Mutating a minibinder against a Pontibacter response regulator

The target was a response regulator from Pontibacter, possibly just one domain of the full protein. The binding site combined a helical face, rich in small and hydrophobic side chains, with a neighboring loop that led into an acidic patch.

Target sequence: MRIAIFENEYDAAVRTPFQAVNIIYFNNSLSVENFPSSQAFGKFYKINQYDKVFIDIDLSKNSEMDGFDVAREILKLGYPETRIIILTGHLGIQAKIVEKGLPKLKVVTKPIFLDDLRAALQ

Starting binder, 64 residues: MKRKKYTYREVRDRKGGRRRRRRRKRLRKRARDKDGNLLVAEIDERYSPRNDKLYQDIKIYEYN

Modelled complex:
């Protein structure tokens, strides 16, 4: 399973929970790649190579596209909405997602707890 | 044999999650990385009713 993570503060808050879930529940079989910005990812056609995509809503620092823009672009390319997970430190993000014209997406709140992450990766 | 340990603690207010029946959860598992190095993850998750907070301690050991 290949996982793309759009997150500018990966090492501080995201790497370790993903490593733990990978070891505990996936026998370290997940291939996890972090992209700190939209431009670091490059051309969005390659998104179809990934089985799940995690998007930090607050991606905008040093990124040409924010997390909502990334989600919108990959949906426009036909990427399944069931494979998109929003990372957020904010409560009430579902209302904001709808306000941005996006479908209801899965959400994992920060700080990341392993059971929430495991459920999102199913 | 060298061992590296990574420790990570998270705290969350329970209001953002459902009430947990278990007050403590401990898991430990092993796996190998692509180079054959042993990886061990230990999870210690507990709920403190006094504080109404969830704690999650993650320890990752890497042996090469």
């Amino acid at each position: 399973m290949r996982i793309a993570i759009f997150e500018n503060e990966y090492d501080a808050a995201v790497r370790t929970p993903f490593q733990a879930v990978n070891i505990i529940y996936f026998n370290n079989s997940l291939s996890v790649e972090n992209f700190p910005s939209s431009q670091a990812f490059g051309k969005f056609y390659k998104i179809n190579q990934y089985d799940k995509v995690f998007i930090d809503i607050d991606l905008s620092k040093n990124s040409e596209m924010d997390g909502f823009d990334v989600a919108r672009e990959i949906l426009k390319l036909g990427y399944p909405e069931t494979r998109i997970i929003i990372l957020t430190g904010h409560l009430g993000i579902q209302a904001k997602i709808v306000e941005k014209g996006l479908p209801k997406l899965k959400v994992v709140t920060k700080p990341i707890f392993l059971d929430d992450l495991r459920a999102a990766l199913q | 044999m060298k061992r590296k340990k990574y420790t990570y603690r998270e705290v969350r207010d329970r209001k953002g999650g459902r009430r947990r029946r278990r007050r403590r959860k401990r898991l430990r598992k092993r796996a190998r990385d692509k180079d054959g190095n042993l990886l061990v993850a230990e999870i210690d998750e507990r709920y403190s009713p006094r504080n109404d907070k969830l704690y999650q301690d993650i320890k990752i050991y890497e042996y090469n």

All structures and binding outcomes here were computed, and none came from an assay.

The binder laid four strands across the site. Its Y8, L27, K29, A31, L39, A41, I43, I58 and I60 covered the target's helical face, which included T16, A20, I23 and I24. Its E10, R12, E45, L54 and Q56 surrounded F113 in the target's loop, while its K25 and R12 formed salt bridges with the target's D115 and D116, respectively. Each step made two mutations in the template, meaning the best design so far, and was compared with it.

Step 1 changed R to K at position 30 and Q to D at position 56, and the predicted verdict was weaker binding. Position 30 only grazed the target either way. The binder's Q56, however, had hydrogen bonded to the backbone of the target's I112 and L114 and rested against F113. Aspartate kept none of this, plausibly because it is shorter and has no side-chain hydrogen bond donor.

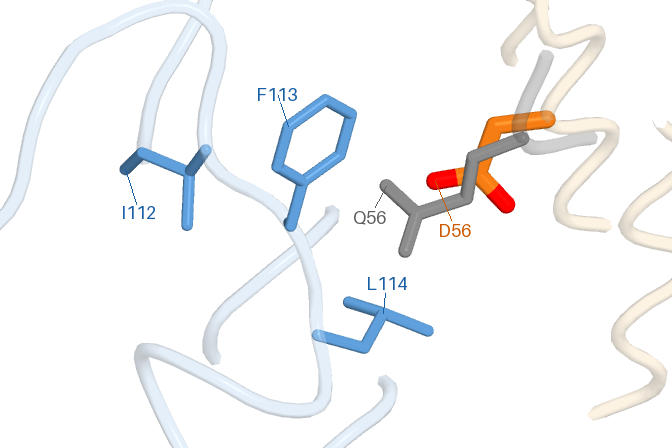
Q to D at position 56 near the target's I112, F113 and L114, with the old side chain gray, the new one orange and the target's residues blue. Only one of the repeated predictions is pictured each time, with dashes for its possible hydrogen bonds; the discussion ignores those that don't recur across predictions.

With T to E at position 7 and E to V at position 45, step 2 likely ranked alongside the template. Position 7 had no lasting contact before or after. Valine at 45 still touched the target's F113 and removed a negative charge near D115, but that relief brought no evident benefit.

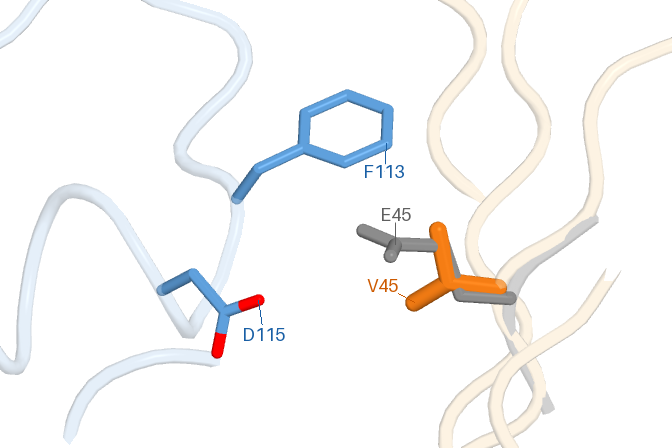
E to V at position 45, beside the target's F113 and D115.

For step 3, R to T at position 30 and E to V at position 45, the takeaway was that predicted binding held steady. Threonine skimmed the target's I23 and N27 as arginine had, and valine again met F113. The binder's L39 also reached the target's N28, to little apparent effect.

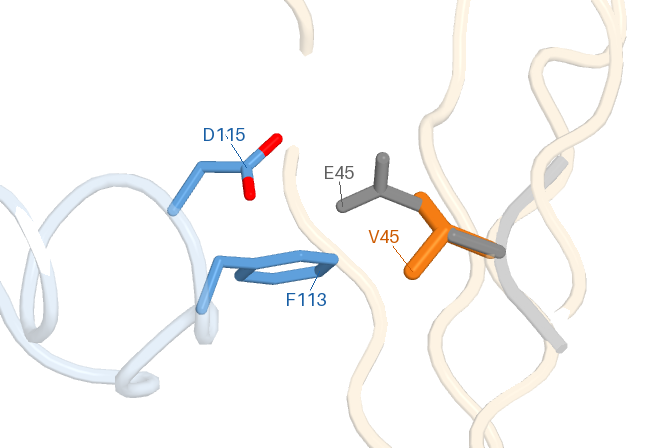
E to V at position 45, with the target's F113 and D115.

Step 4 tested K to G at position 29 and A to R at position 41, and the computed call was unfavorable. Glycine gave up the lysine's contact with the target's I24. Arginine kept alanine's contacts with I23 and I24, added A20 and hydrogen bonded to Q19, but the binder's Y8 lost its hold on the target's A13 and P17. The bulkier residue may have shifted the binder, though either mutation could have been responsible.

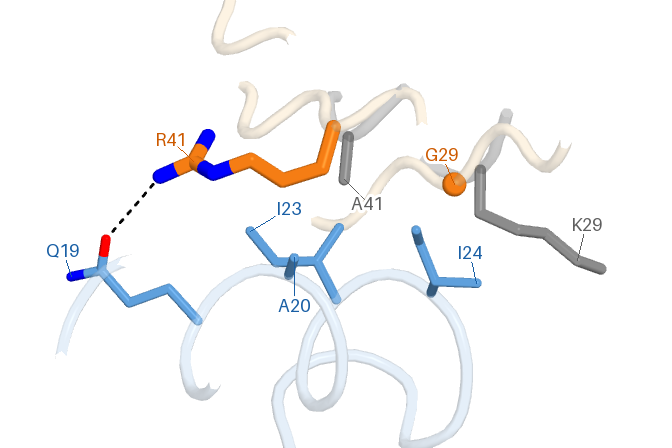
A to R at position 41 and K to G at position 29, near the target's Q19, A20, I23 and I24.

Step 5 made V to T at position 11 and L to V at position 39, and modelled binding stayed level. Position 11 remained peripheral, and the smaller valine still reached the target's I23. The binder's Y8 and E62 gained hydrogen bonds to the target's I112 backbone and Q19, respectively, while its A31 slipped off I23 and N27, perhaps an even trade.

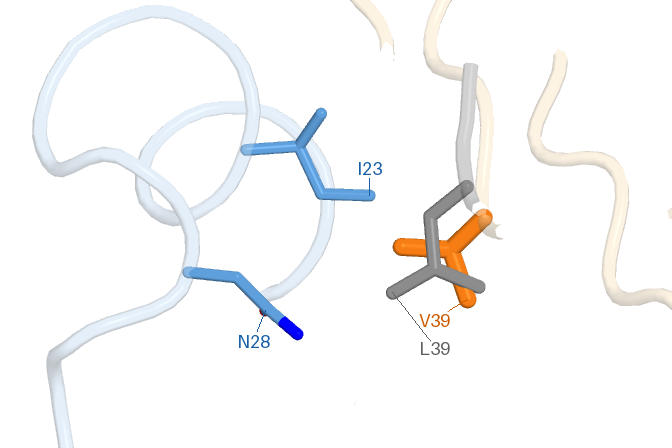
L to V at position 39, with the target's I23 and N28.

With K to G at position 29 and Q to R at position 56, step 6 was predicted to fall below the template. Glycine again left the target's I24 with less cover. Arginine kept the hydrogen bond to the target's I112 backbone but lost the one to L114 and the contact with F113, and the binder's Y8 let go of A13. Both replacements for Q56 had now broken its paired bonds, suggesting that its amide suited this loop.

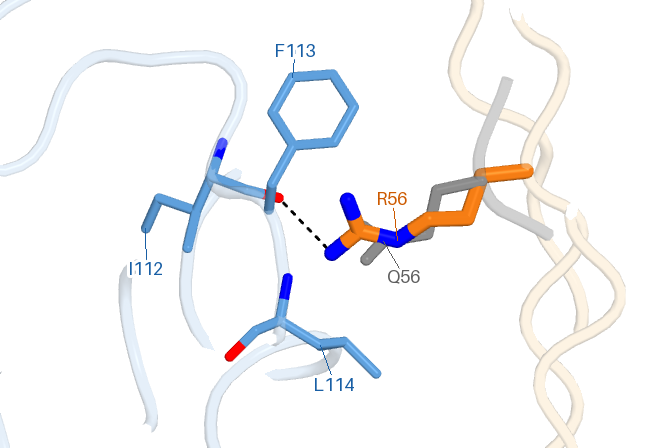
Q to R at position 56, by the target's I112, F113 and L114.

Step 7 brought E to M at position 10 and A to S at position 31, and expected binding deteriorated. Methionine lay against the target's P111 and F113, just as glutamate had. The more polar serine loosened alanine's contact with I23 and N27. That may have been the cost, but the pairing left it unresolved.

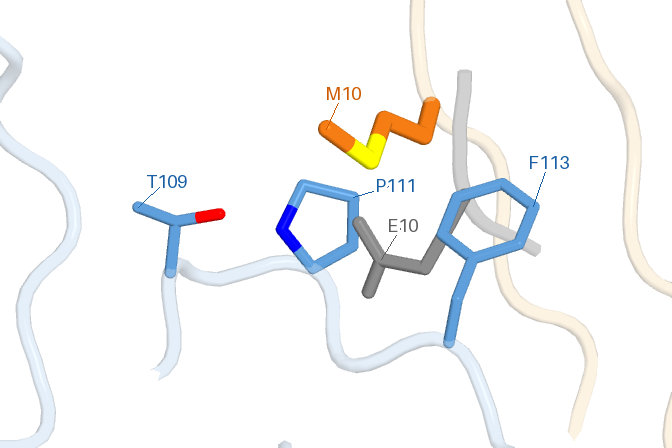
E to M at position 10, with the old binder laid onto the new pose, near the target's T109, P111 and F113.

Step 8 tried E to Q at position 10 and E to V at position 45, and the prediction was neutral. Glutamine preserved the contacts with the target's P111 and F113, while valine this time only brushed F113. The binder's I58 traded the target's L114 for P17. Neither negative charge seemed necessary.

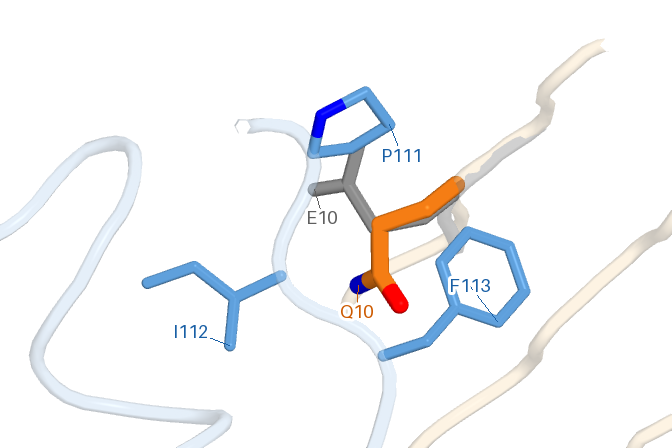
E to Q at position 10, beside the target's P111, I112 and F113.

In step 9, R to K at position 20 and L to I at position 54, the computed verdict was little change. Position 20 sat in a binder loop clear of the target. Isoleucine at 54 met the target's F113 as leucine had, so either shape seemed to suit the ring. The binder's L27 lost the target's I24 without an apparent penalty.

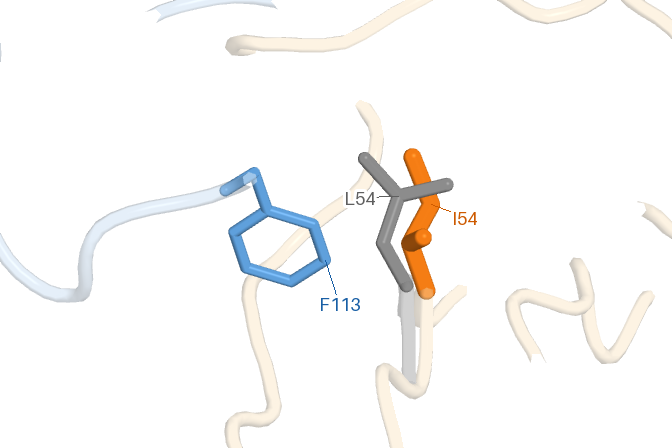
L to I at position 54, next to the target's F113.

With R to H at position 12 and I to F at position 43, step 10 was expected to bind about as well as the template. Histidine gave up the salt bridge with the target's D116 but kept F113 and added P111. Phenylalanine retained the target's L114 and lost I24. The salt bridge appeared dispensable, at least in this pairing.

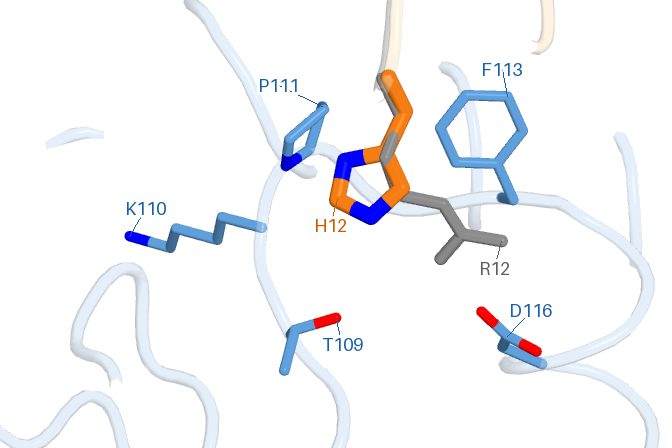
R to H at position 12, among the target's T109, K110, P111, F113 and D116.

For step 11, K to D at position 25 and K to M at position 29, predicted binding deteriorated sharply. Aspartate erased the salt bridge with the target's D115 and put a negative charge where a positive one had served the acidic patch. Methionine still touched the target's I24, though the binder's R32 lost its backbone hydrogen bond to N28. The charge reversal was the likelier cause, but it was not tested alone.

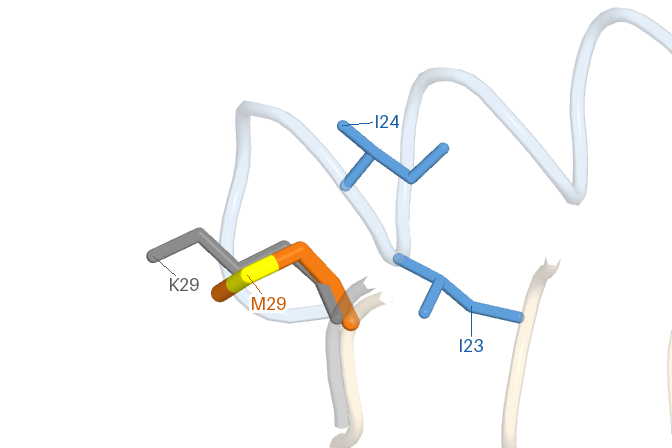
K to M at position 29, near the target's I23 and I24.

Step 12 tested E to G at position 10 and E to I at position 45, and the computed call was favorable. This design became the template. Both positions actually touched less: glycine only skirted the target's P111 and F113, and isoleucine left F113. Elsewhere, the binder's Y8 gained a hydrogen bond to the target's I112 backbone, its I43 reached A20 and its I58 reached P17. Removing both glutamates in step 8 had made little difference, so charge alone was an unlikely explanation. Perhaps the extra room at position 10 let the binder settle differently.

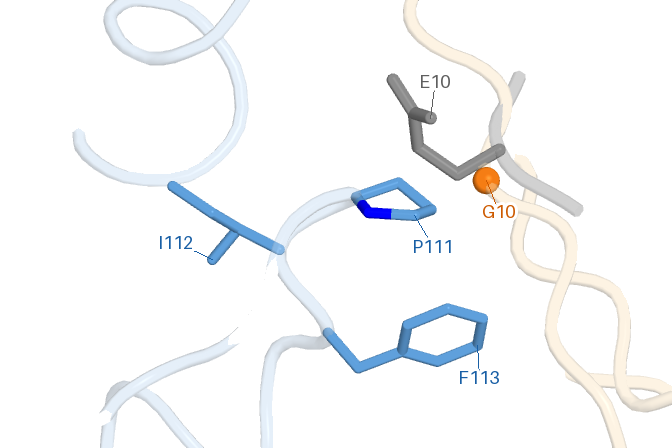
E to G at position 10, beside the target's P111, I112 and F113.

Step 13 changed R to I at position 12 and K to R at position 29, and modelled binding worsened. Isoleucine exchanged the salt bridge with the target's D116 for contact with P111, while arginine kept I24 but lost I23. Histidine had made the same exchange at 12 harmlessly, so the bridge alone hardly explained the drop. The loss of the binder's Y8 hydrogen bond to the target's I112 may have contributed.

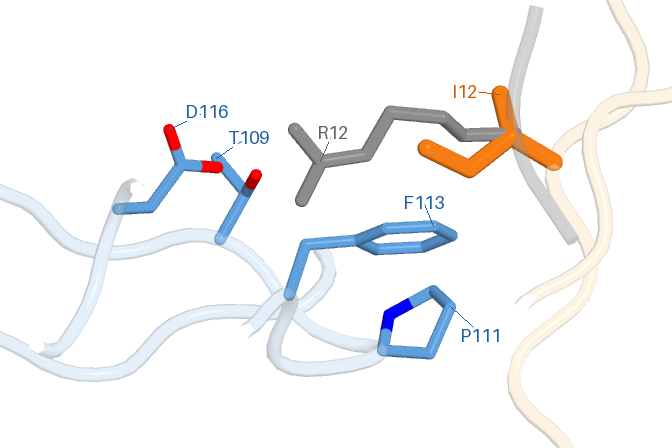
R to I at position 12, with the target's T109, P111, F113 and D116.

With R to N at position 12 and I to Q at position 60, step 14 likely ranked level with the template. Asparagine kept the target's F113 without bridging to D116, and glutamine kept Q19 and I23 but lost A20. Taken with histidine and isoleucine, this hinted that position 12 preferred a polar residue, charged or not.

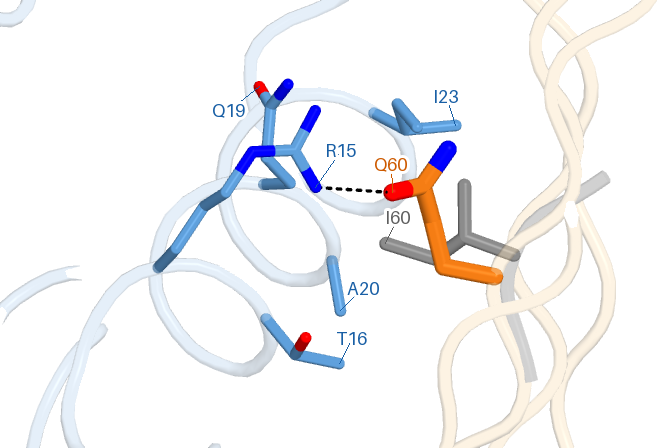
I to Q at position 60, near the target's R15, T16, Q19, A20 and I23.

For step 15, I to L at position 43 and I to V at position 60, the takeaway was better predicted binding, and both mutations joined the template. Leucine kept the target's L114 while releasing A20 and I24. Valine kept Q19 and A20 and traded I23 for T16. The binder's Y6, Y8 and A41 gained contacts with the target's T16, I112 and A20, respectively, though Y8 left A13. The pair may have seated the strands better against the helix, but their separate shares were unknown.

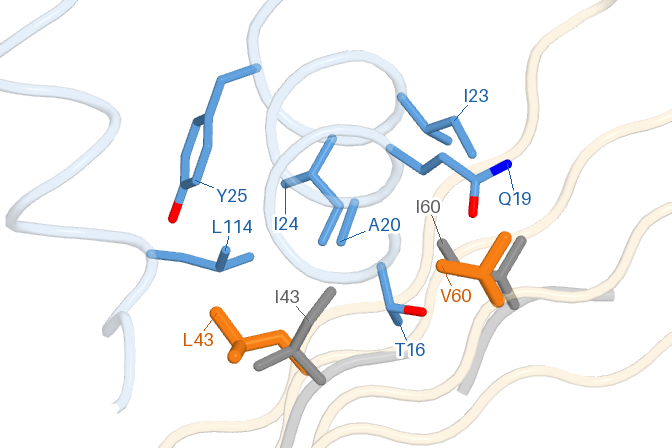
I to V at position 60 and I to L at position 43, with the target's T16, Q19, A20, I23, I24, Y25 and L114.

Step 16 tried K to R at both positions 25 and 29, and the prediction was neutral. Arginine at 25 preserved the salt bridge with the target's D115. At 29 it kept I24 and lost I23, as in step 13, which pointed toward position 12 as the source of that earlier drop, although the templates differed.

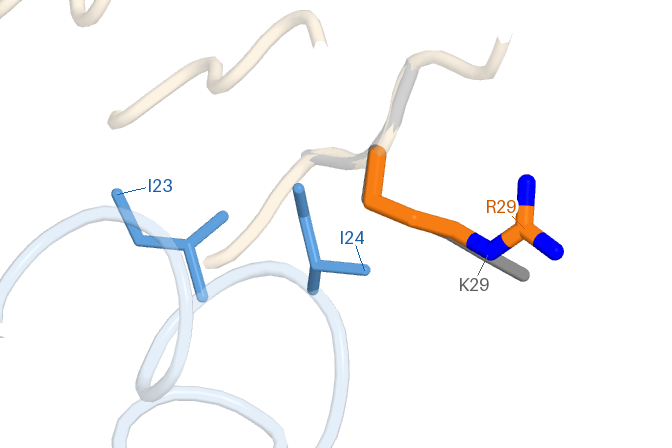
K to R at position 29, beside the target's I23 and I24.

Step 17 made K to R at position 25 and V to I at position 40, and computed binding was steady. Arginine again paired with the target's D115, suggesting that either positive residue would do. Position 40 made only glancing contact with the target's I23 before and after.

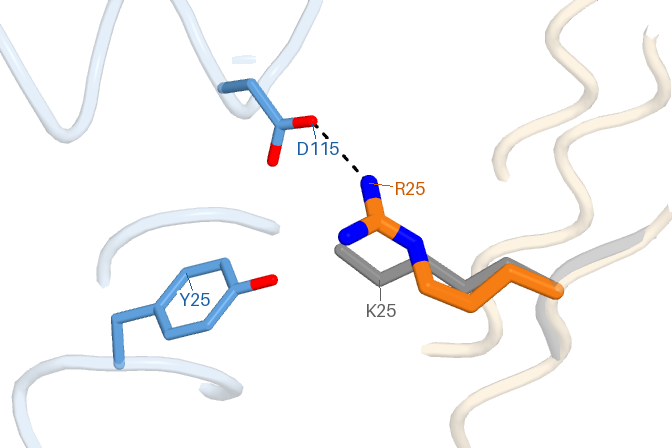
K to R at position 25, with the target's Y25 and D115.

With L to I at position 27 and K to R at position 29, step 18 was predicted to rank alongside the template. Both leucine and isoleucine sat at the fringe of the target's I24 and Y25. Arginine once more retained I24, probably through the hydrocarbon stretch it shares with lysine.

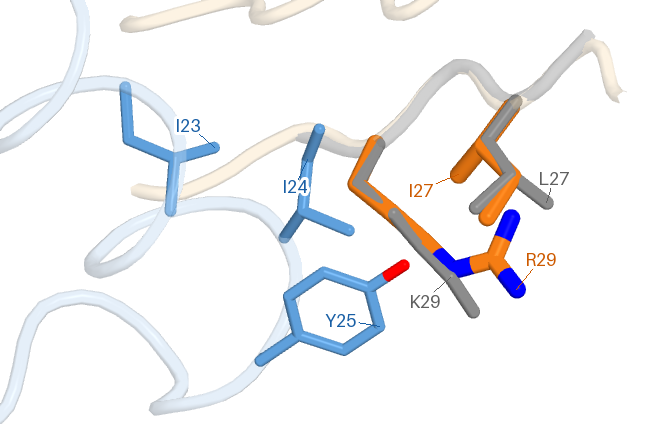
K to R at position 29 and L to I at position 27, near the target's I23, I24 and Y25.

The best design was the one from step 15, carrying E to G at position 10, E to I at position 45, I to L at position 43 and I to V at position 60. It was predicted to bind far better than the start, with a confidently modelled interface.

Final binder: MKRKKYTYRGVRDRKGGRRRRRRRKRLRKRARDKDGNLLVAELDIRYSPRNDKLYQDIKVYEYN

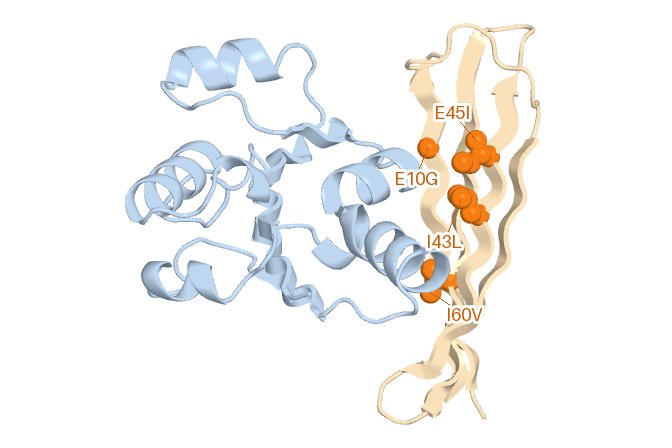
The whole final complex, with the target pale blue, the binder pale orange and the side chains that differ from the start as orange spheres.

At the target's loop, the predictions favored glutamine at binder position 56 and tyrosine at 8 for hydrogen bonds to the backbone, leucine or isoleucine at 54 against F113, and a polar residue at 12. Glycine at 10 and isoleucine at 45 were favored as a pair. At the acidic patch, they favored lysine or arginine at 25 facing D115. The final binder's R12 and K15 both bridged to the target's D116, though the bridge from 12 looked optional.

Across the target's helical face and nearby L114, the predictions favored compact hydrophobic residues, with A41, L43, I58 and V60 in the binder, plus a long lysine or arginine at 29 over the target's I24. The clearest thing to avoid was aspartate at 25 together with methionine at 29. Replacing Q56, putting glycine at 29, arginine at 41 or isoleucine at 12, and combining methionine at 10 with serine at 31 also came with weaker predicted binding, though none of these mutations was tested alone.